The nanobody covers a patch of SufT, an Fe-S protein maturation auxiliary factor from Bacteroidota, where an exposed, largely hydrophobic loop lies beside helices bearing both aliphatic and acidic side chains. Every structure and every effect on binding described here comes from computation, not measurement.

Target sequence: MRKRTNEEQNIFELLKGVIDPELMINIIDLGLVYDIRHKPAEEKIEVEITLTSPGCPMGDVIIEDAKQLIENHFRNFKVEILLVWEPAWNKEMLSEAGKKALGSI

Starting nanobody: QVQLQESGGGLVQAGGSLRLSCAASGYTGIPKYMGWYRQAPGKEREFVAAINSRGLTSYADSVKGRFTISRDNAKNTVYLQMNSLKPEDTAVYYCAALLGILEHEPYWGQGTQVTVSS

In silico complex, binder last:
């Protein structure tokens, strides 16, 4: 597993503010964030995000919220949220907090 | 103590409109997330609509174009305008809120009944 830079870790923490509306669980605890790439020389941030299924109706909302949240904190950066499907998401990707939250719904 | 109180439910004819309100008391900030969920008898609770602290709205496919969520931050109140109601919209409607970024468990209201007759 590639280590995150300090700024990539900061982006990871910011993304806890992005909620899947159907589940009321943040996308970090859901395990939806696969990669974060901070590219300061290009003033670019790339985030790879998946969804719980290809038919997830909240995908556009999640992607737009993540983009706006990061751009608000990194104002000079171009932020690209990349929707990826490999590996397919599964329940093992939930954090401990995510498993608890999902079980209480 | 934070409490969510729904109001505005009732009986309405198909094609009619209702406006639901959910007032959050005991909280002075702007909730990070407020949403509406509904549960019909014998069915699982389903997502209806939500609005976050940044103003981004989201809707279940079954209500898009008919329902509009909005908020009044001065009153810590969220509204659900429900137009073109169908019998399939009959349910108990619940307000839910996540107040801060670190909260993992939502606050829930007690629910308000919406009944749409043919």
């Amino acid at each position: 597993m590639r280590k995150r830079t300090n700024e990539e870790q900061n982006i990871f923490e910011l993304l806890k503010g992005v909620i899947d509306p159907e589940l009321m669980i943040n996308i970090i605890d859901l395990g939806l964030v696969y990669d974060i790439r901070h590219k300061p020389a290009e003033e670019k941030i790339e985030v790879e995000i998946t969804l719980t299924s290809p038919g997830c109706p909240m995908g556009d909302v999640i992607i737009e919220d993540a983009k706006q949240l990061i751009e608000n904190h990194f104002r000079n950066f171009k932020v690209e949220i990349l929707l990826v499907w490999e590996p397919a998401w599964n329940k093992e990707m939930l954090s401990e907090a995510g498993k608890k939250a999902l079980g209480s719904i | 103590q934070v409490q969510l109180q729904e109001s505005g439910g009732g009986l309405v004819q198909a094609g009619g409109s209702l406006r639901l309100s959910c007032a959050a008391s005991g909280y002075t900030g702007i909730p990070k997330y407020m949403g509406w969920y509904r549960q019909a008898p014998g069915k699982e609770r389903e997502f209806v609509a939500a609005i976050n602290s940044r103003g981004l709205t989201s809707y279940a496919d079954s209500v898009k174009g008919r329902f509009t969520i909005s908020r009044d931050n001065a009153k810590n109140t969220v509204y659900l305008q429900m137009n073109s109601l169908k019998p399939e919209d009959t349910a108990v409607y619940y307000c839910a809120a996540l107040l801060g970024i670190l909260e993992h468990e939502p606050y829930w209201g007690q629910g308000t009944q919406v009944t749409v007759s043919s």

Residues are numbered sequentially along each chain, not by an antibody scheme. At the outset, the target's Ile19, Pro21 and Met24 lie against the binder's CDR1, CDR3 and framework, while CDR2 reaches the target's Gly17 and the helix carrying Val61, Glu64 and Asp65. Mutations are always in the binder, and each candidate is made from and compared with the running best, initially the starting design.

The first candidate, Ala96Gln in CDR3, is predicted to bind far worse. Ala96 only grazes the target's Met24, and with glutamine the complex cannot be placed reliably. A longer, polar side chain may be hard to accommodate beside that methionine.

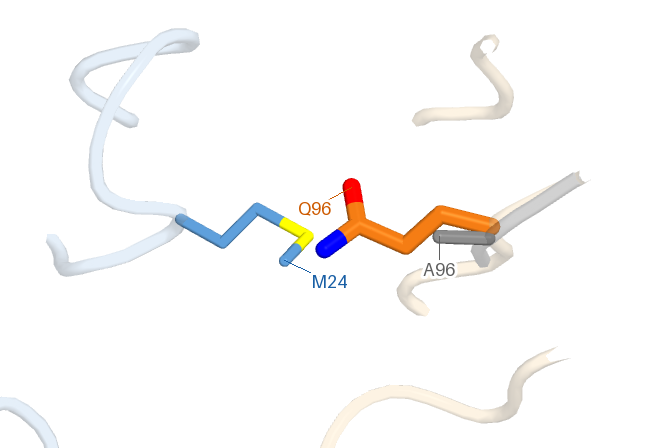
Ala96Gln beside the target's Met24, with the variant laid onto the earlier pose; in the close-ups the old side chain is gray, the new one orange and target residues blue. Each close-up shows one of several predicted models, with close polar atoms joined by dashes; some don't hold up in repeat predictions, and the text doesn't count them.

Tyr33Arg in CDR1 is expected to be a much weaker binder. The tyrosine rests against the target's Ile19, Pro21 and Met24 and hydrogen-bonds to the Pro21 backbone, whereas the arginine variant has no dependable binding geometry. A flexible, charged group is probably a poor substitute for a ring on this hydrophobic loop.

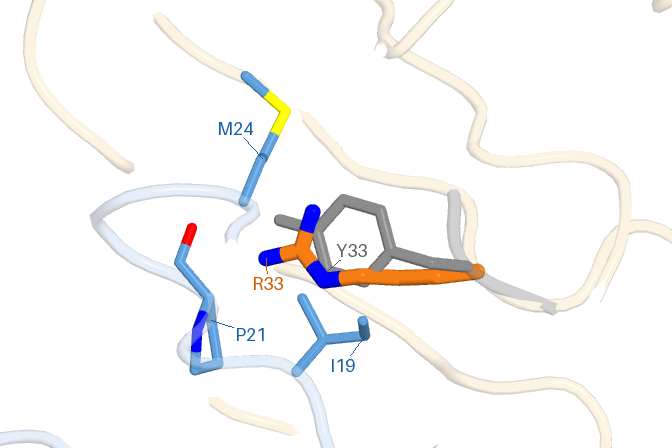
Tyr33Arg with the target's Ile19, Pro21 and Met24, the variant laid onto the earlier pose.

Together, Ser58Ile in CDR2 and Leu98Ile in CDR3 are expected to hurt. Ile58 keeps the serine's contact with the target's Val61 and adds the target's Met58, while Ile98 meets Ile19 and Met24 as leucine does. However, the binder's Tyr33 loses Met24, and its Asn52 loses a hydrogen bond to Asp65. Either branched side chain could be nudging the interface out of register.

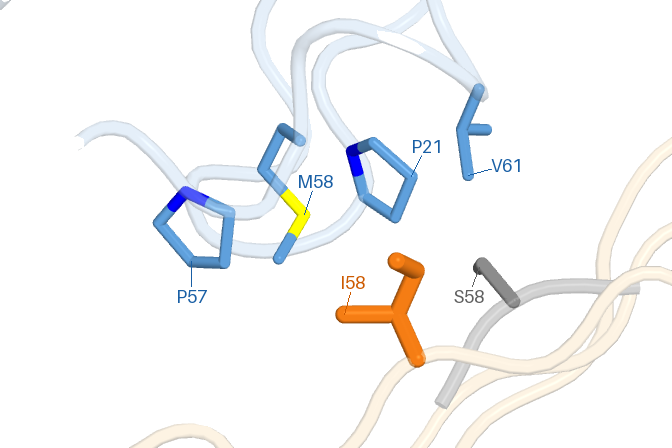
Ser58Ile with the target's Pro21, Pro57, Met58 and Val61.

With Ser58Ala alone, the nanobody is predicted to bind better. Alanine retains the contact with the target's Val61 and gains one with Pro21. Dropping the hydroxyl plausibly suits a tight, nonpolar space between them. This candidate becomes the running best.

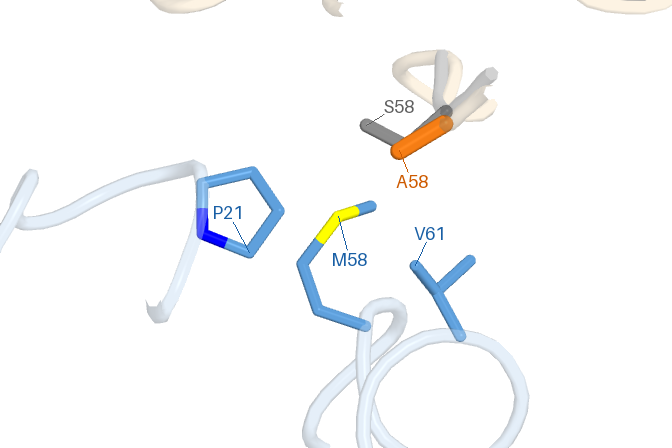
Ser58Ala with the target's Pro21, Met58 and Val61.

Glu105Asp in CDR3 leaves predicted binding about the same. The glutamate only brushes the target's Ser104 and the shorter aspartate has no lasting contact, so little seems at stake. Glu105 stays.

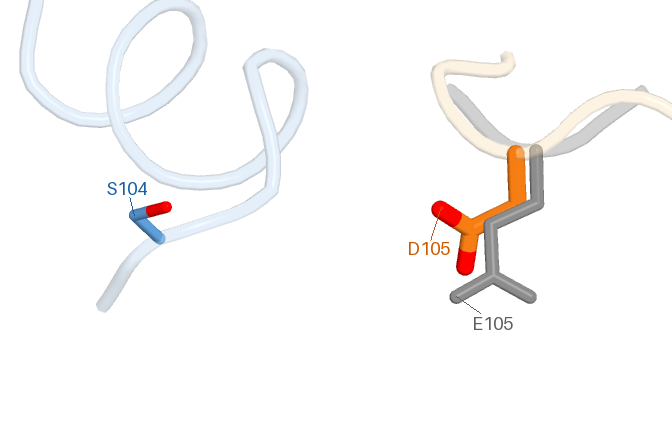
Glu105Asp near the target's Ser104.

The next candidate pairs Arg54Trp in CDR2 with Ala96Met and is predicted to bind far worse. Arg54 hydrogen-bonds to the backbone of the target's Gly17, forms a salt bridge with Asp65 and leans on Leu69, while Ala96 sits against Met24. The variant yields no trustworthy arrangement, and either the loss of the arginine or crowding at position 96 could be responsible.

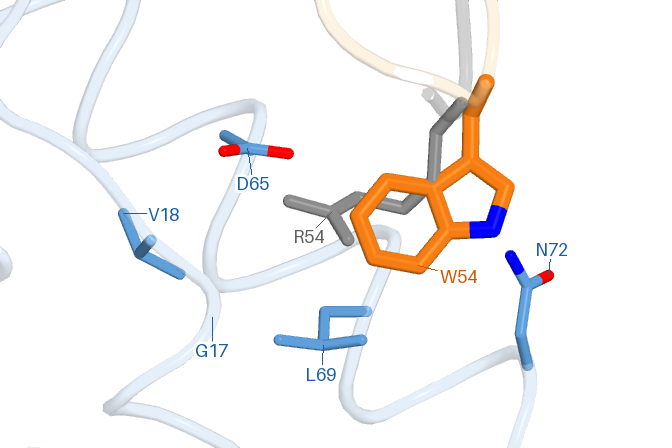
Arg54Trp with the target's Gly17, Val18, Asp65, Leu69 and Asn72, the variant laid onto the earlier pose.

Arg54Tyr on its own is expected to give a weaker binder. The salt bridge and backbone hydrogen bond disappear, and tyrosine merely skims the target's Asp65, Gln68, Leu69 and Asn72. Farther away, the binder's Lys32 loses Ile19, Tyr33 loses its hydrogen bond to Pro21, and Trp108 loses Met24. The arginine may therefore help seat the whole nanobody.

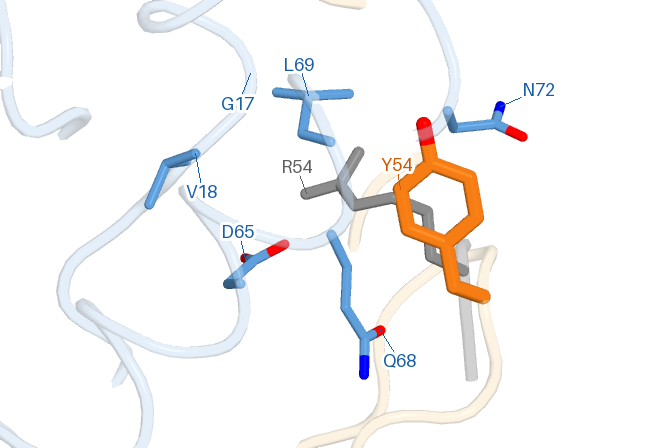
Arg54Tyr with the target's Gly17, Val18, Asp65, Gln68, Leu69 and Asn72.

Combining Arg54Phe with His104Ile in CDR3 is predicted to hurt. Phenylalanine trades the arginine's contacts for one with the target's Gln68. His104 lies only loosely near Asp29, Ala97 and Ala101 in the running best, and isoleucine engages nothing consistently. The binder's Lys32 again loses Ile19, and both the Tyr33 hydrogen bond and the Ala58 contact with Pro21 go. The resemblance to Arg54Tyr points toward position 54, although His104Ile may contribute.

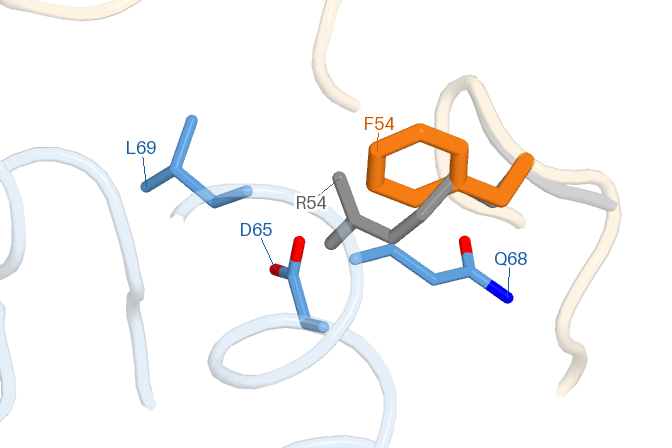
Arg54Phe with the target's Asp65, Gln68 and Leu69, the old binder laid onto the new pose.

Arg54Tyr with Leu56Ser, both in CDR2, is expected to be a far weaker binder. Tyr54 now touches the target's Gln68 and hydrogen-bonds to Asn72, while Ser56 keeps only Val61 of the leucine's contacts with Val61, Glu64 and Asp65. CDR1 changes partners: the binder's Lys32 leaves Ile19 for a salt bridge with Asp65, and Tyr33 gives up its Pro21 hydrogen bond and Met24 contact for hydrogen bonds to Asp65 and the Ile19 backbone. Since the predicted loss exceeds that of Arg54Tyr alone, nonpolar bulk at position 56 appears to matter, and the new polar contacts do not compensate.

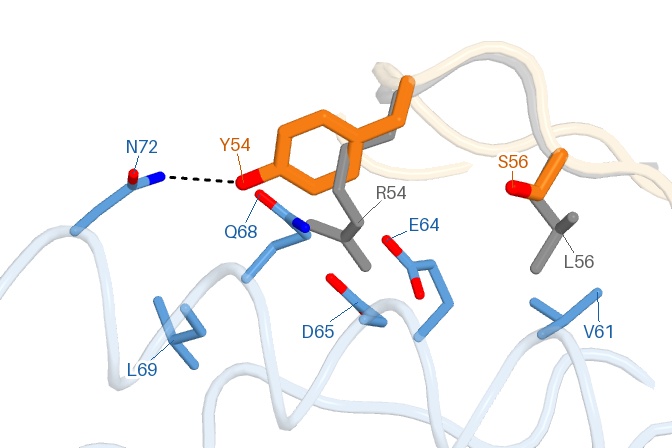
Arg54Tyr and Leu56Ser with the target's Val61, Glu64, Asp65, Gln68, Leu69 and Asn72, the old binder laid onto the new pose.

A candidate carrying Tyr33Phe and Leu56Ile is predicted to bind better. Phe33 still covers the target's Ile19, Pro21 and Met24, without the backbone hydrogen bond, and Ile56 contacts Asp65 but no longer Val61 or Glu64. These contacts do not explain the gain, and neither mutation can be credited separately, but the tyrosine hydroxyl looks dispensable. Both enter the running best.

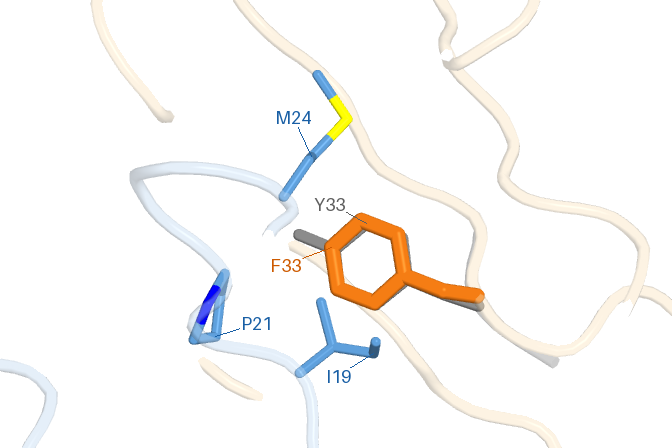
Tyr33Phe with the target's Ile19, Pro21 and Met24.

Leu98Gly and Pro106Phe, both in CDR3, are expected to hurt badly. Leu98 contacts the target's Ile19 and Met24, and Pro106 also lies against Met24; without them, the binder's position becomes uncertain. Glycine removes a hydrophobic side chain while phenylalanine replaces a compact, rigid residue with a bulky one, so either could disrupt the enclosure around the methionine.

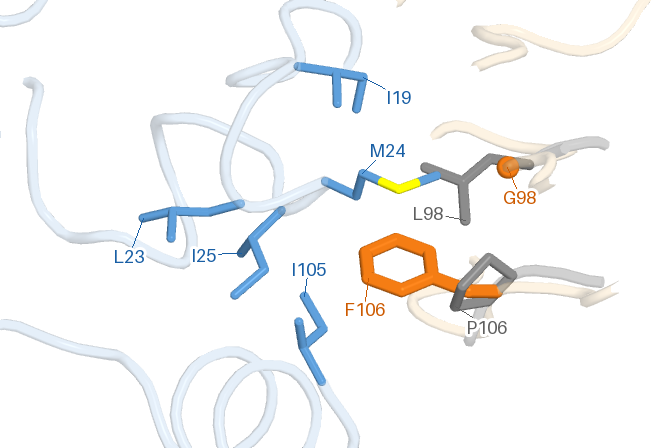
Leu98Gly and Pro106Phe with the target's Ile19, Leu23, Met24, Ile25 and Ile105.

Introducing Arg54Leu and Ala58Met yields a candidate predicted to bind much worse. Leucine preserves the contact with the target's Leu69 but can make neither of the arginine's polar bonds. The new methionine touches Val61 and loses Pro21. Both changes remove contacts, and their shares of the loss cannot be separated.

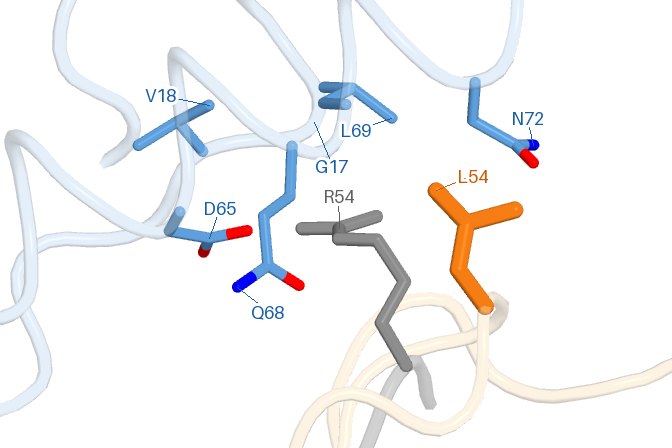
Arg54Leu with the target's Gly17, Val18, Asp65, Gln68, Leu69 and Asn72.

Lys32Leu in CDR1 is expected to make a stronger binder. Where lysine contacts only the target's Ile19, leucine reaches Gly17 as well, and the binder's Ile56 picks up Glu64. An uncharged, hydrophobic side chain probably fits this edge of the loop more comfortably. Leu32 joins the running best.

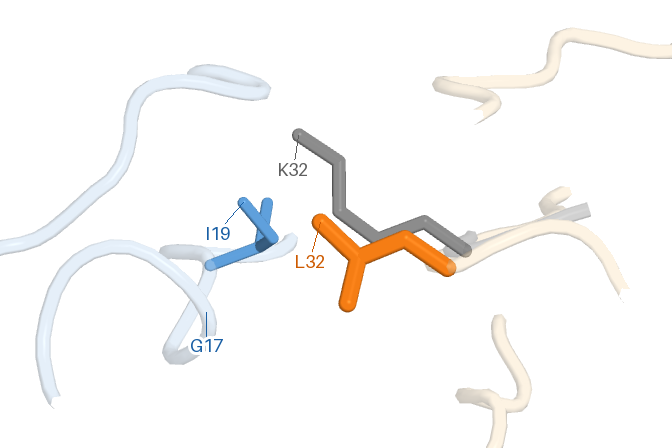
Lys32Leu with the target's Gly17 and Ile19.

With Arg54Lys and Ile56Arg, the nanobody is predicted to bind far worse. Lys54 holds none of the arginine's contacts. Arg56 touches the target's Glu64 and Gln68, as isoleucine does, and forms a salt bridge with Asp65, but the binder's Asn52 loses its hydrogen bond to that aspartate. Supplying the charge from a neighboring position does not seem to reproduce the original network.

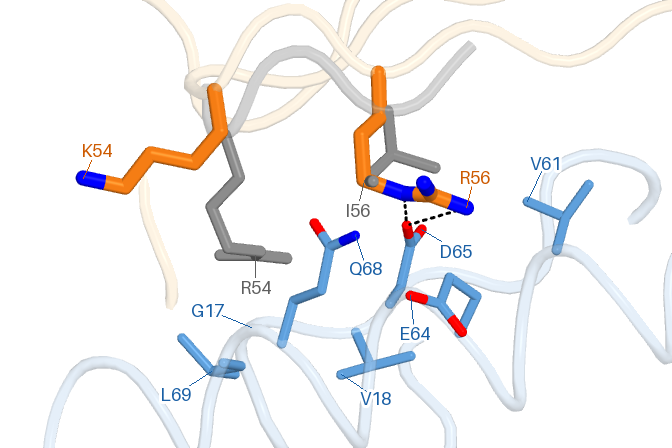
Arg54Lys and Ile56Arg with the target's Gly17, Val18, Val61, Glu64, Asp65, Gln68 and Leu69.

Made singly, Arg54Lys is expected to hurt. Lysine keeps the salt bridge with the target's Asp65 but loses the Gly17 hydrogen bond and the Leu69 contact, and the binder's Ile56 slips off Glu64. Charge alone thus appears insufficient: arginine's longer reach and branched guanidinium group can engage Asp65 and Gly17 at once. The predicted loss is smaller than in the preceding pair, suggesting that Arg56 adds a penalty there.

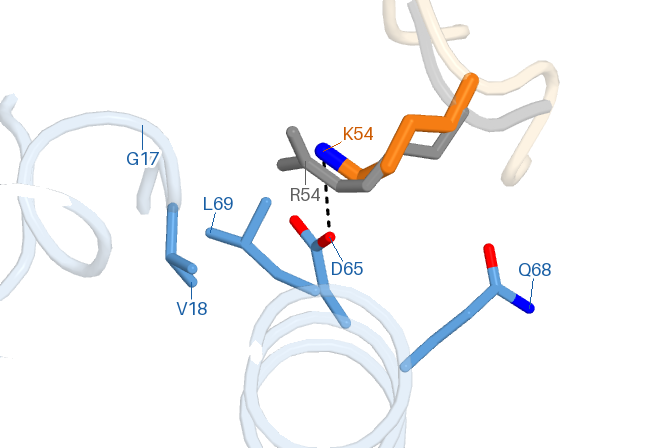
Arg54Lys with the target's Gly17, Val18, Asp65, Gln68 and Leu69.

Pro31Ile in CDR1 is predicted to bind about as well as the running best. Neither side chain makes persistent contact with the target, so the added hydrophobic surface has no evident partner. Pro31 is retained.

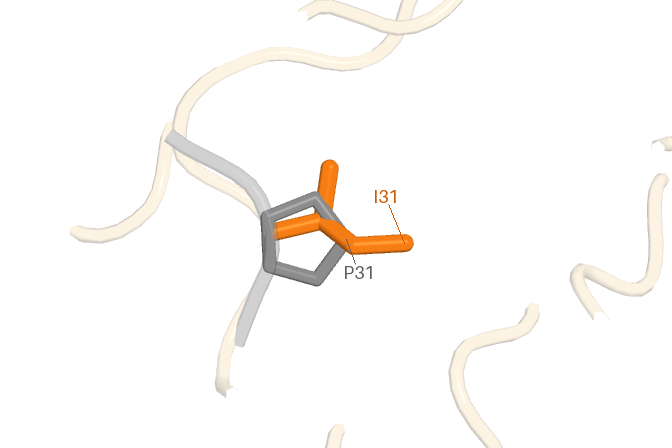
Pro31Ile, with no target residue close enough to be drawn.

Arg54Ile together with Ile56Met is expected to be a much weaker binder. Met56 meets the same target residues as isoleucine, namely Glu64, Asp65 and Gln68. Ile54 touches only Gln68, and the binder's Ala58 loses Pro21. The missing arginine bonds are the likelier cause, though a cost from the methionine cannot be excluded.

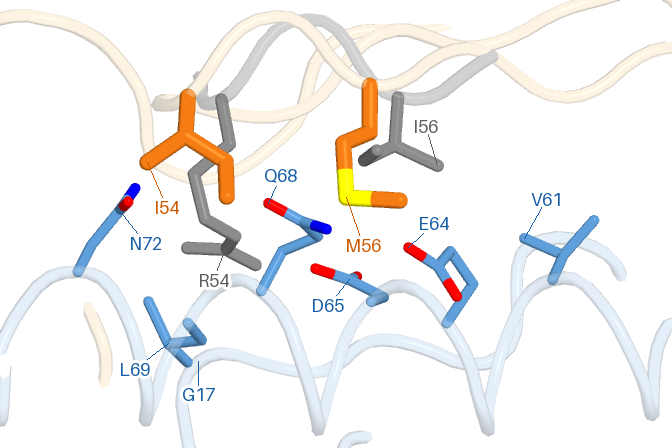
Arg54Ile and Ile56Met with the target's Gly17, Val61, Glu64, Asp65, Gln68, Leu69 and Asn72.

His104Gln is expected neither to help nor to hurt appreciably. In the running best, histidine hydrogen-bonds to the target's Asp29 and contacts Ala97, whereas glutamine only grazes Ala101. That hydrogen bond comes and goes among designs and seems to contribute little. His104 stays.

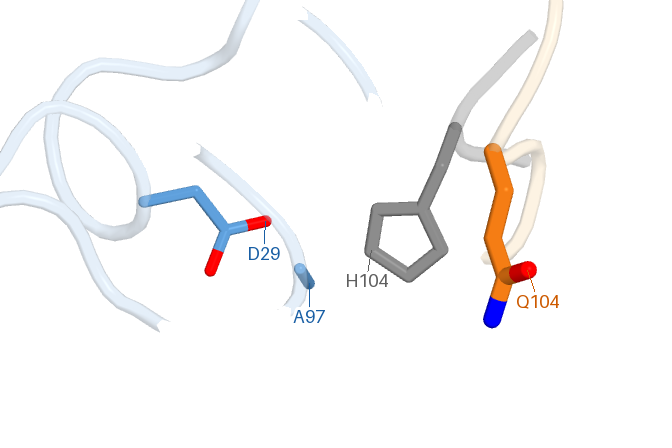
His104Gln with the target's Asp29 and Ala97.

The best design overall carries Lys32Leu, Tyr33Phe, Leu56Ile and Ser58Ala. It is predicted to bind far better than the starting nanobody, and its interface is modelled with confidence.

Final nanobody: QVQLQESGGGLVQAGGSLRLSCAASGYTGIPLFMGWYRQAPGKEREFVAAINSRGITAYADSVKGRFTISRDNAKNTVYLQMNSLKPEDTAVYYCAALLGILEHEPYWGQGTQVTVSS

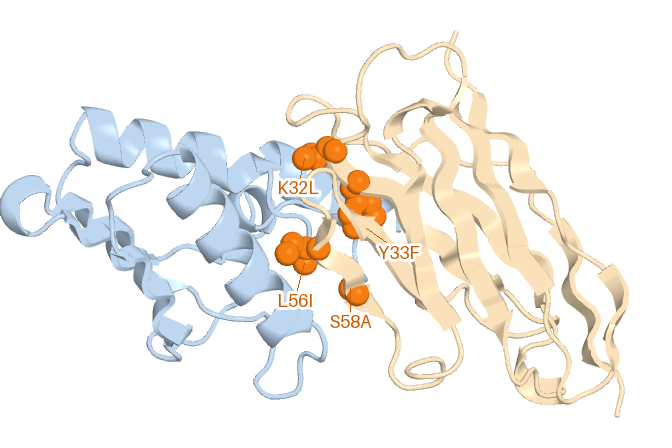
The whole final complex, with the target pale blue, the binder pale orange and the side chains that differ from the start as orange spheres.

Against this target, the predictions favor close, nonpolar coverage of Ile19, Pro21 and Met24. On the binder, that means leucine at 32, an aromatic ring at 33 and a small alanine at 58, between the target's Pro21 and Val61. The binder's Ala96, Leu98, Pro106 and Trp108 gather around Met24, while its framework Tyr37 hydrogen-bonds to the Pro21 backbone and Phe47 covers Pro21, Glu22 and Met58.

Along the helix, the predictions favor Arg54, linking the target's Asp65 to the Gly17 backbone, with the binder's Asn52 also bonded to Asp65 and an aliphatic residue such as isoleucine at 56. Every candidate lacking Arg54 is predicted to bind worse, even with lysine in its place. They also argue against arginine at 33, serine or arginine at 56 and, less certainly because most were tried in pairs, larger residues at 58 or 96 and the loss of Leu98 or Pro106. Binder positions 31, 104 and 105 look more tolerant, with no predicted gain from the substitutions tried there.